Side-chain recognition between a minibinder and a sensory transduction regulator

Target, a sensory transduction regulator from the TACK group, possibly a single domain of it: MGLDEVEEILEEEGIDYRRVERAVITSFREGEVSYMLVILSDEEMTFIVGKTEPPLLADEELAKELLEENFKMNFASYQLGEDGEVLVTSFVRNKCIKQSFRRNFYATLSFLRKLGERIAS

Starting design, a 90-residue minibinder: MKRDEAVESRLNNLEKVLDEKAKGLSPEEKRKMKDAMKRVKKLFREGDPSNKESMLKLLLPIAAIADENGFDNSIIFAIAVIMALIMPRN

The site is a face of β-strands with a nonpolar centre formed by target Val38, Leu40, Phe47 and Val49. Charged target residues border it, including Arg22, Asp42, Lys51 and Glu85. The binder lays helix 4 across the centre, while helices 1 and 3 and its tail meet the margins. All structures and effects on binding are computed from a model's assessment of the interface, and none is measured. Mutations are always in the binder, and each trial is built on, and judged against, the best design so far.

Trial 1. Arg3→Asn, Phe77→Tyr and Ala80→Arg are made together. Arg3 forms salt bridges with target Glu53 and Glu85, Phe77 rests on target Phe47, Val49, Gln79 and Thr89, and Ala80 meets target Leu40. The combination is predicted to be very harmful, and the model cannot place the binder reliably. Forcing a long, charged arginine against the nonpolar centre is a plausible cause, though it is not tested alone.

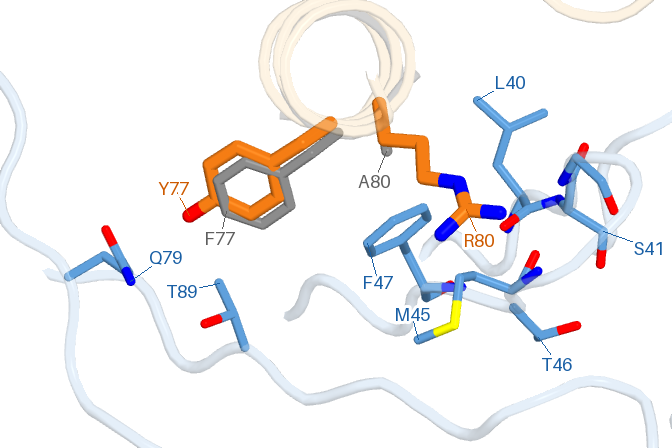
Phe77→Tyr and Ala80→Arg overlaid on the earlier pose, with old side chains gray, new ones orange, and target residues, including Leu40, Phe47 and Gln79, blue. In every panel, a dashed line is a polar contact in that particular model; the description keeps to bonds found in a majority of the models.

Trial 2. Met87→Glu puts a charge where methionine lies against target Ile25, Met36 and Val38. It is predicted to be damaging and is dropped. The binder shifts, Glu87 pairs with target Arg18, and binder Arg10 gains a salt bridge while Arg3 loses two. The new ion pairs apparently do not repay these losses and that of methionine's nonpolar packing.

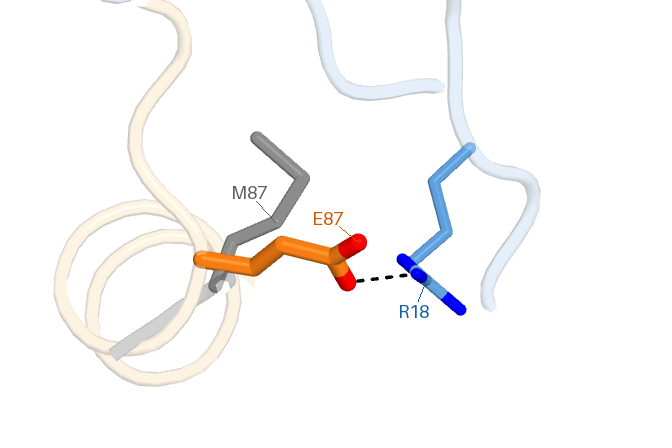
Met87→Glu beside target Arg18, with the earlier binder overlaid on the new pose.

Trial 3. Lys2→Arg changes a residue with no lasting contact, and Asn73→Ser shortens one that hydrogen-bonds to target Asp42 and touches target Phe47. Predicted to be highly advantageous, the pair is carried forward. Ser73 keeps both contacts, and Arg2 only grazes target Asp83. Serine may make the same bond with less crowding, but the contacts do not explain so large a gain.

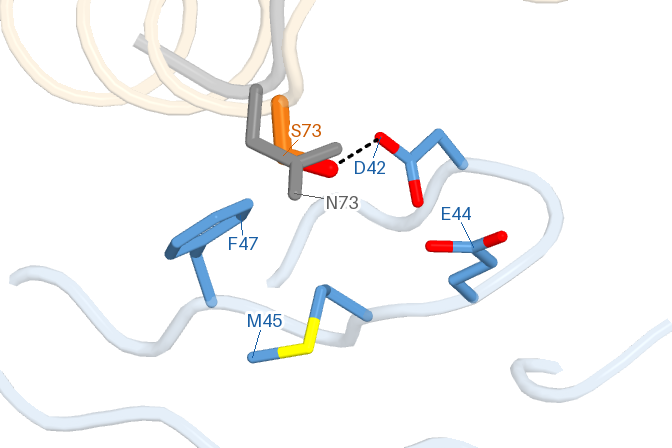
Asn73→Ser with target Asp42, Met45 and Phe47.

Trial 4. Phe77→Leu, Met83→Val and Ala84→Ile all alter helix 4. Phe77 covers the patch around target Phe47, Met83 touches target Val38, and Ala84 touches target Val38 and Val49. The set is predicted to be tolerated, with no clear change, and is not kept. Leu77 retains only target Phe47, Val83 keeps its partner, and Ile84 adds target Leu37, Gly50 and Lys51. Gains and losses may cancel.

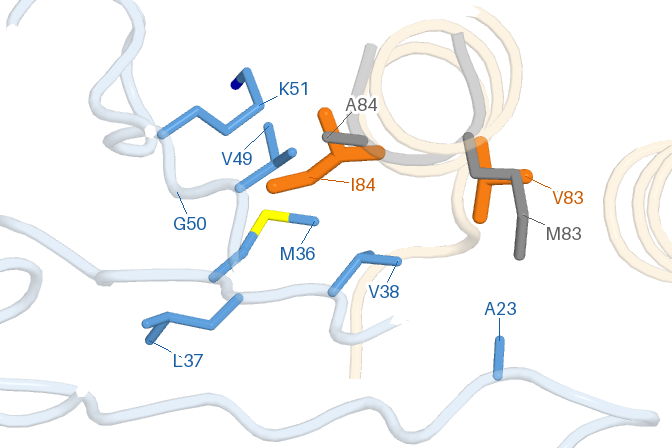
Ala84→Ile and Met83→Val with target Val38, Val49 and Lys51.

Trial 5. Ala84→Val alone enlarges the side chain over target Val38 and Val49. This is predicted to be helpful and joins the best design so far. Val84 also reaches target Met36, Leu37, Gly50 and Lys51, so its two extra methyl groups probably fill space that alanine leaves empty.

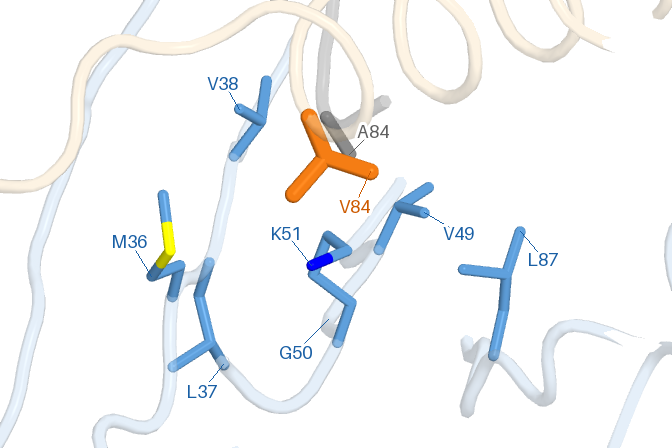
Ala84→Val among target Met36, Val38, Val49 and Lys51.

Trial 6. Phe77→Leu, now by itself, removes the ring that touches target Phe47, Val49, Gln79 and Thr89. The mutation is predicted to be harmless but brings no gain, so phenylalanine stays. Of the four partners, Leu77 meets only Phe47, which suggests that the ring's wider reach contributes little.

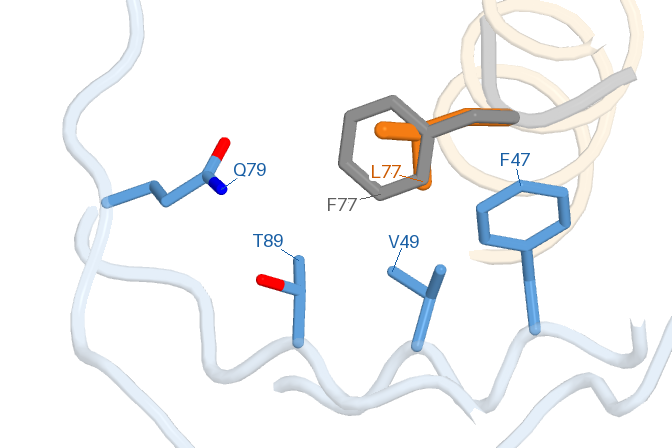
Phe77→Leu facing target Phe47, Val49, Gln79 and Thr89.

Trial 7. Arg10→Leu, Asp67→Ser and Phe77→Ala are combined. Arg10 brushes target Leu80 and Gly81, Asp67 forms a salt bridge with target Arg22, and Phe77 has the same four partners. The result is predicted to be severely damaging. Leu10 makes no lasting contact, Ser67 offers target Arg22 only a hydrogen bond, and Ala77 keeps only target Phe47. The lost ion pair may matter, as may the much smaller residue at 77.

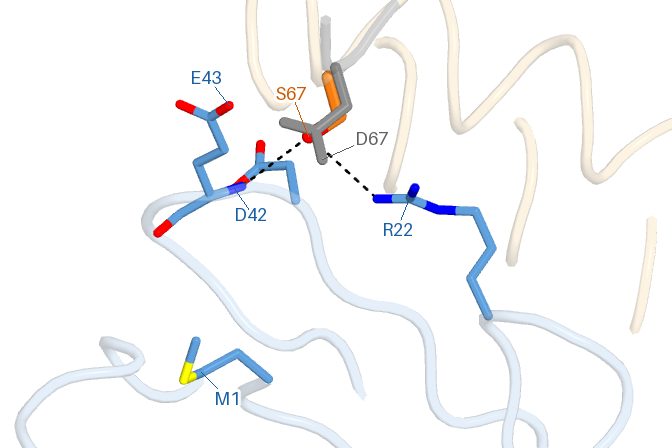
Asp67→Ser with target Arg22, Asp42 and Glu43.

Trial 8. Pro61→Thr and Glu68→Lys accompany Phe77→Lys. Pro61 skims target Glu21, Glu68 has no regular partner, and Phe77 still covers its patch. All three are kept, because together they are predicted to be advantageous. Lys77 lies against target Phe47 and Thr89, while Thr61 and Lys68 make no persistent contact. Lysine's hydrocarbon stem may stand in for the ring, and the added positive charge may suit this acidic target.

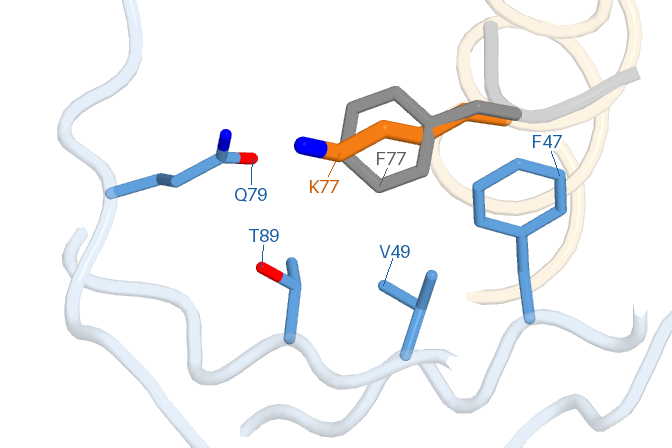
Phe77→Lys with target Phe47, Val49, Gln79 and Thr89.

Trial 9. Val81→Thr, Met87→Leu and Arg89→Pro alter helix 4 and the tail. Val81 touches target Val49 and Leu87, Met87 touches target Ile25 and Met36, and Arg89 touches target Glu53. The trio is predicted to be helpful and is adopted. Thr81 makes lighter contact, the two tail positions keep their partners, and binder residues 84, 85 and 87 gain backbone hydrogen bonds to target Lys51. The mutations may jointly settle the end of the helix around that lysine.

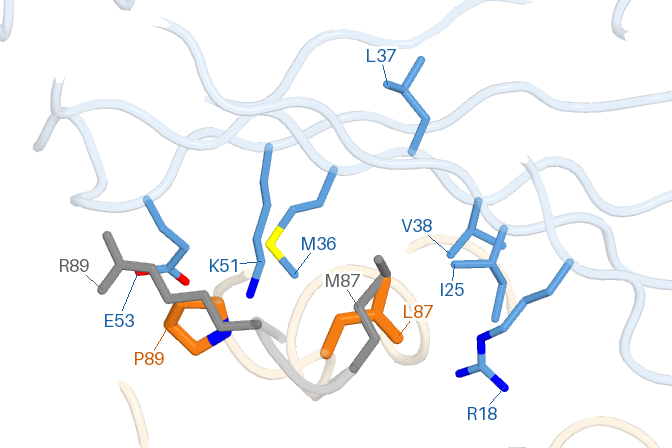
Met87→Leu and Arg89→Pro near target Ile25, Met36, Lys51 and Glu53.

Trial 10. The mutations are Leu60→His, Asp67→Asn and Met83→Ser. Leu60 lies along target Val20 to Ala23, Asp67 pairs with target Arg22, and Met83 covers target Val38. They are predicted to be strongly harmful. His60 hydrogen-bonds to the backbone of target Val20 but packs less widely, Asn67 loses the salt bridge, and Ser83 still meets target Val38. Reduced nonpolar cover and the missing charge could both contribute.

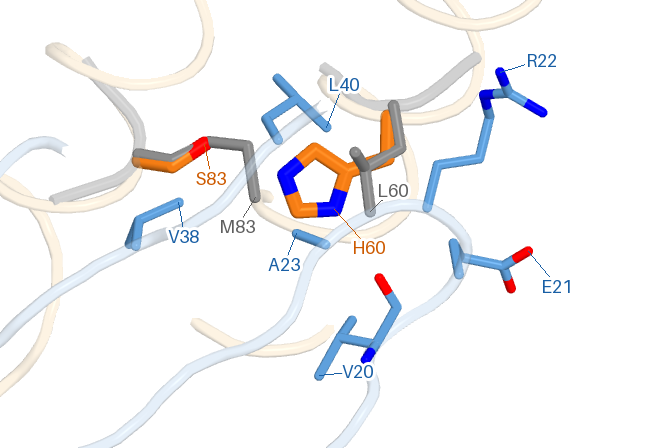
Leu60→His and Met83→Ser with target Val20, Ala23, Val38 and Leu40.

Trial 11. Arg2→Lys, Leu56→Val and Ile76→Leu each preserve chemical class. Arg2 grazes target Asp83, Leu56 grazes target Arg18 and Ile25, and Ile76 sits on target Leu40, Asp42 and Phe47. The set is predicted to be harmful. Lys2 and Val56 remain marginal, Leu76 adds target Ser41, and binder Leu85 loses its backbone bond to target Lys51. These small differences single out no cause.

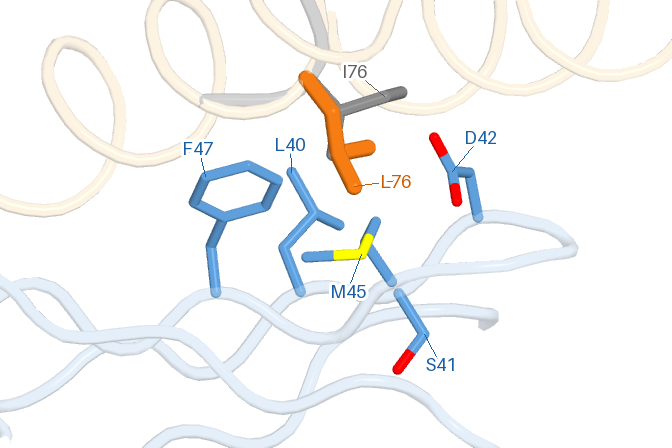
Ile76→Leu against target Leu40, Ser41, Asp42 and Phe47.

Trial 12. Val84→Tyr places an aromatic ring where valine fits among target Leu37, Val38 and Val49 to Lys51. This single mutation is predicted to be very damaging, leaving no dependable binding arrangement. The space that accepts valine is probably too shallow for tyrosine.

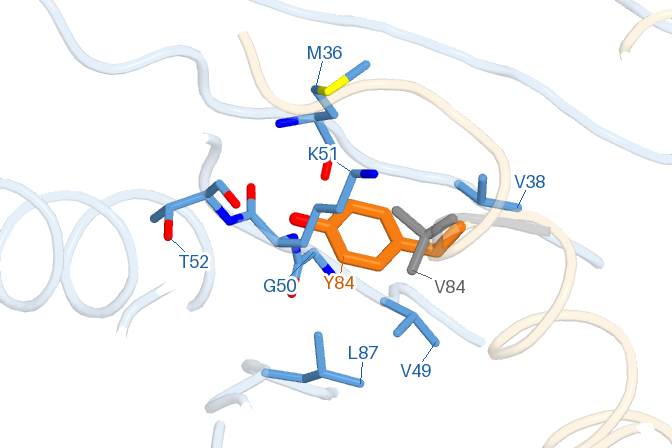
Val84→Tyr overlaid on the earlier pose, with target Val38, Val49 and Lys51.

Trial 13. Leu60→Asn, Asp67→Glu and Met83→Asn revisit the residues that meet target Val20 to Ala23, Arg22 and Val38, respectively. Together they are predicted to be highly damaging. Glu67 keeps the salt bridge but loses the bond to target Glu43's backbone, Asn60 trades packing for a hydrogen bond, and Asn83 stays on target Val38. Binder residues 84 and 85 also lose their bonds to target Lys51. Since the charge at 67 survives, suspicion falls on the polar residues at 60 and 83, though glutamate's length may also matter.

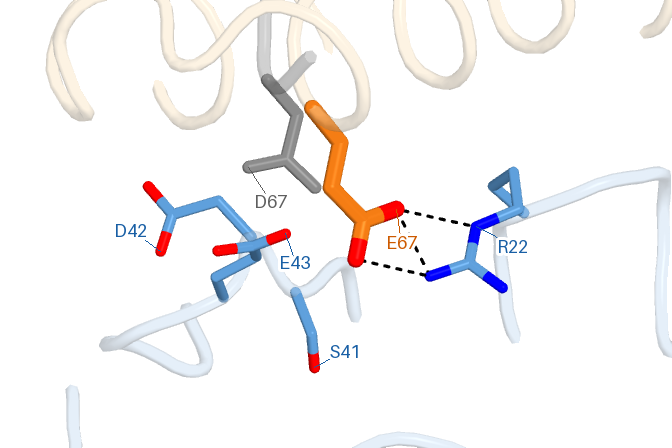
Asp67→Glu beside target Arg22, Asp42 and Glu43.

Trial 14. Ser73→Val, Lys77→Val and Leu85→Asn span helix 4. Ser73 hydrogen-bonds to target Asp42, Lys77 touches target Phe47 and Thr89, and Leu85 meets target Leu87 and Lys51. The variant is predicted to be severely harmful, and its position on the target becomes uncertain. Losing serine's hydroxyl or leucine's packing could be responsible, as could two valines that favor a helix poorly.

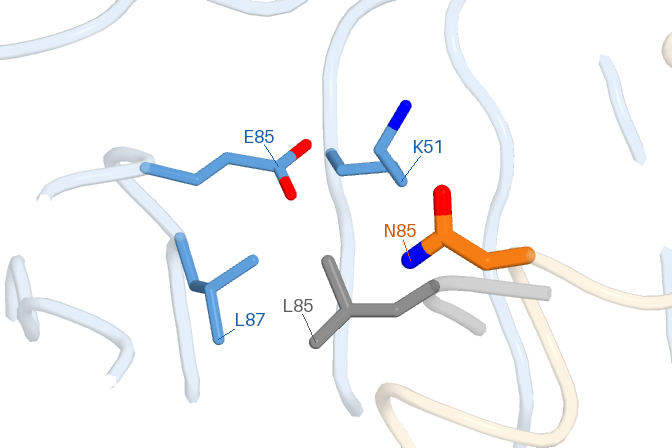
Leu85→Asn near target Lys51, Glu85 and Leu87.

Trial 15. Asn90→Thr changes the terminal residue, which hydrogen-bonds to target Ser27. It is predicted to be tolerated without benefit and is not retained. Thr90 bonds to target Arg29 and Ser34 instead, so the chain end seems able to exchange polar partners at little cost.

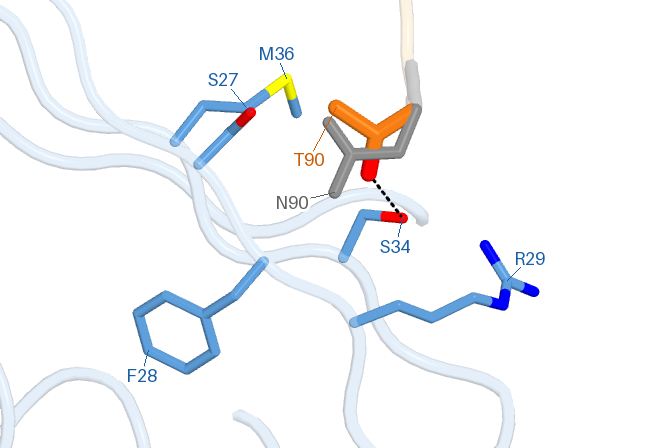
Asn90→Thr with target Ser27, Arg29 and Ser34.

Trial 16. Ala6→Leu, Glu53→Phe and Ile76→Ala are made together. Ala6 touches target Asp83, binder Glu53 pairs with target Arg18, and Ile76 rests on target Leu40, Asp42 and Phe47. Their joint effect is predicted to be very harmful. Leu6 adds target Glu82, Phe53 gives up the salt bridge for contact with target Val20, and Ala76 no longer reaches target Leu40. A gap in the central packing and the lost ion pair are both plausible causes.

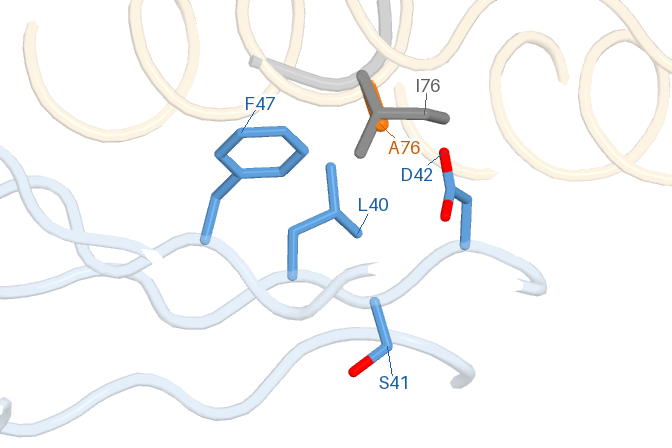
Ile76→Ala with target Leu40, Asp42 and Phe47.

Trial 17. Arg10→His, Leu60→Lys and Val84→Leu affect three helices. Arg10 lightly touches target Leu80, Gly81 and Leu87, Leu60 follows target Val20 to Ala23, and Val84 sits by target Val38 and Val49. The combination is predicted to be strongly damaging, and no reliable complex emerges. Leucine may reach too far at 84, and lysine at 60 would bring like charge near target Arg22.

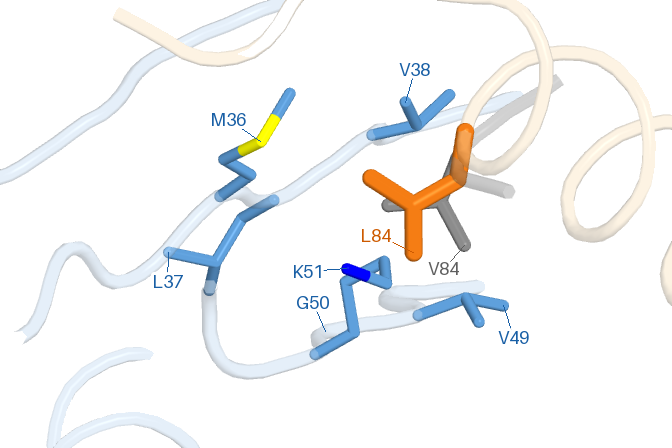
Val84→Leu among target Val38, Val49, Gly50 and Lys51.

The best design overall comes from trial 9 and carries Lys2→Arg, Pro61→Thr, Glu68→Lys, Asn73→Ser, Phe77→Lys, Val81→Thr, Ala84→Val, Met87→Leu and Arg89→Pro. Its interface is modelled with confidence and is predicted to be far better than the starting one.

Final sequence: MRRDEAVESRLNNLEKVLDEKAKGLSPEEKRKMKDAMKRVKKLFREGDPSNKESMLKLLLTIAAIADKNGFDSSIIKAIATIMVLILPPN

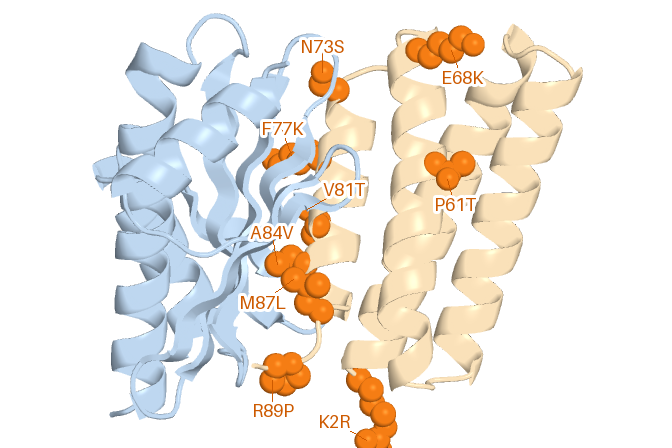
The final complex, with the target pale blue, the binder pale orange and the side chains that differ from the start as orange spheres.

Against this target, the predictions favor a helix that covers the nonpolar strands closely, using binder Ile76, Ile79, Ala80, Met83 and Val84, flanked by nonpolar residues at 60 and 87. The clearest preference is at 84, where valine improves on alanine and tyrosine appears too large. Position 77 is more permissive, accepting phenylalanine, leucine or, alongside other mutations, lysine. Position 90 takes asparagine or threonine.

At the margins, the favored design pairs binder Asp67 with target Arg22, binder Glu53 with target Arg18 and binder Ser73 with target Asp42, and offers backbone hydrogen bonds to target Lys51. The predictions argue directly against tyrosine at 84 and glutamate at 87. With less certainty, since these changes come only in combinations, they discourage a bulky charged residue at 80, alanine at 76, polar residues at 60 and 83, and removal of the polar pairings at the margins.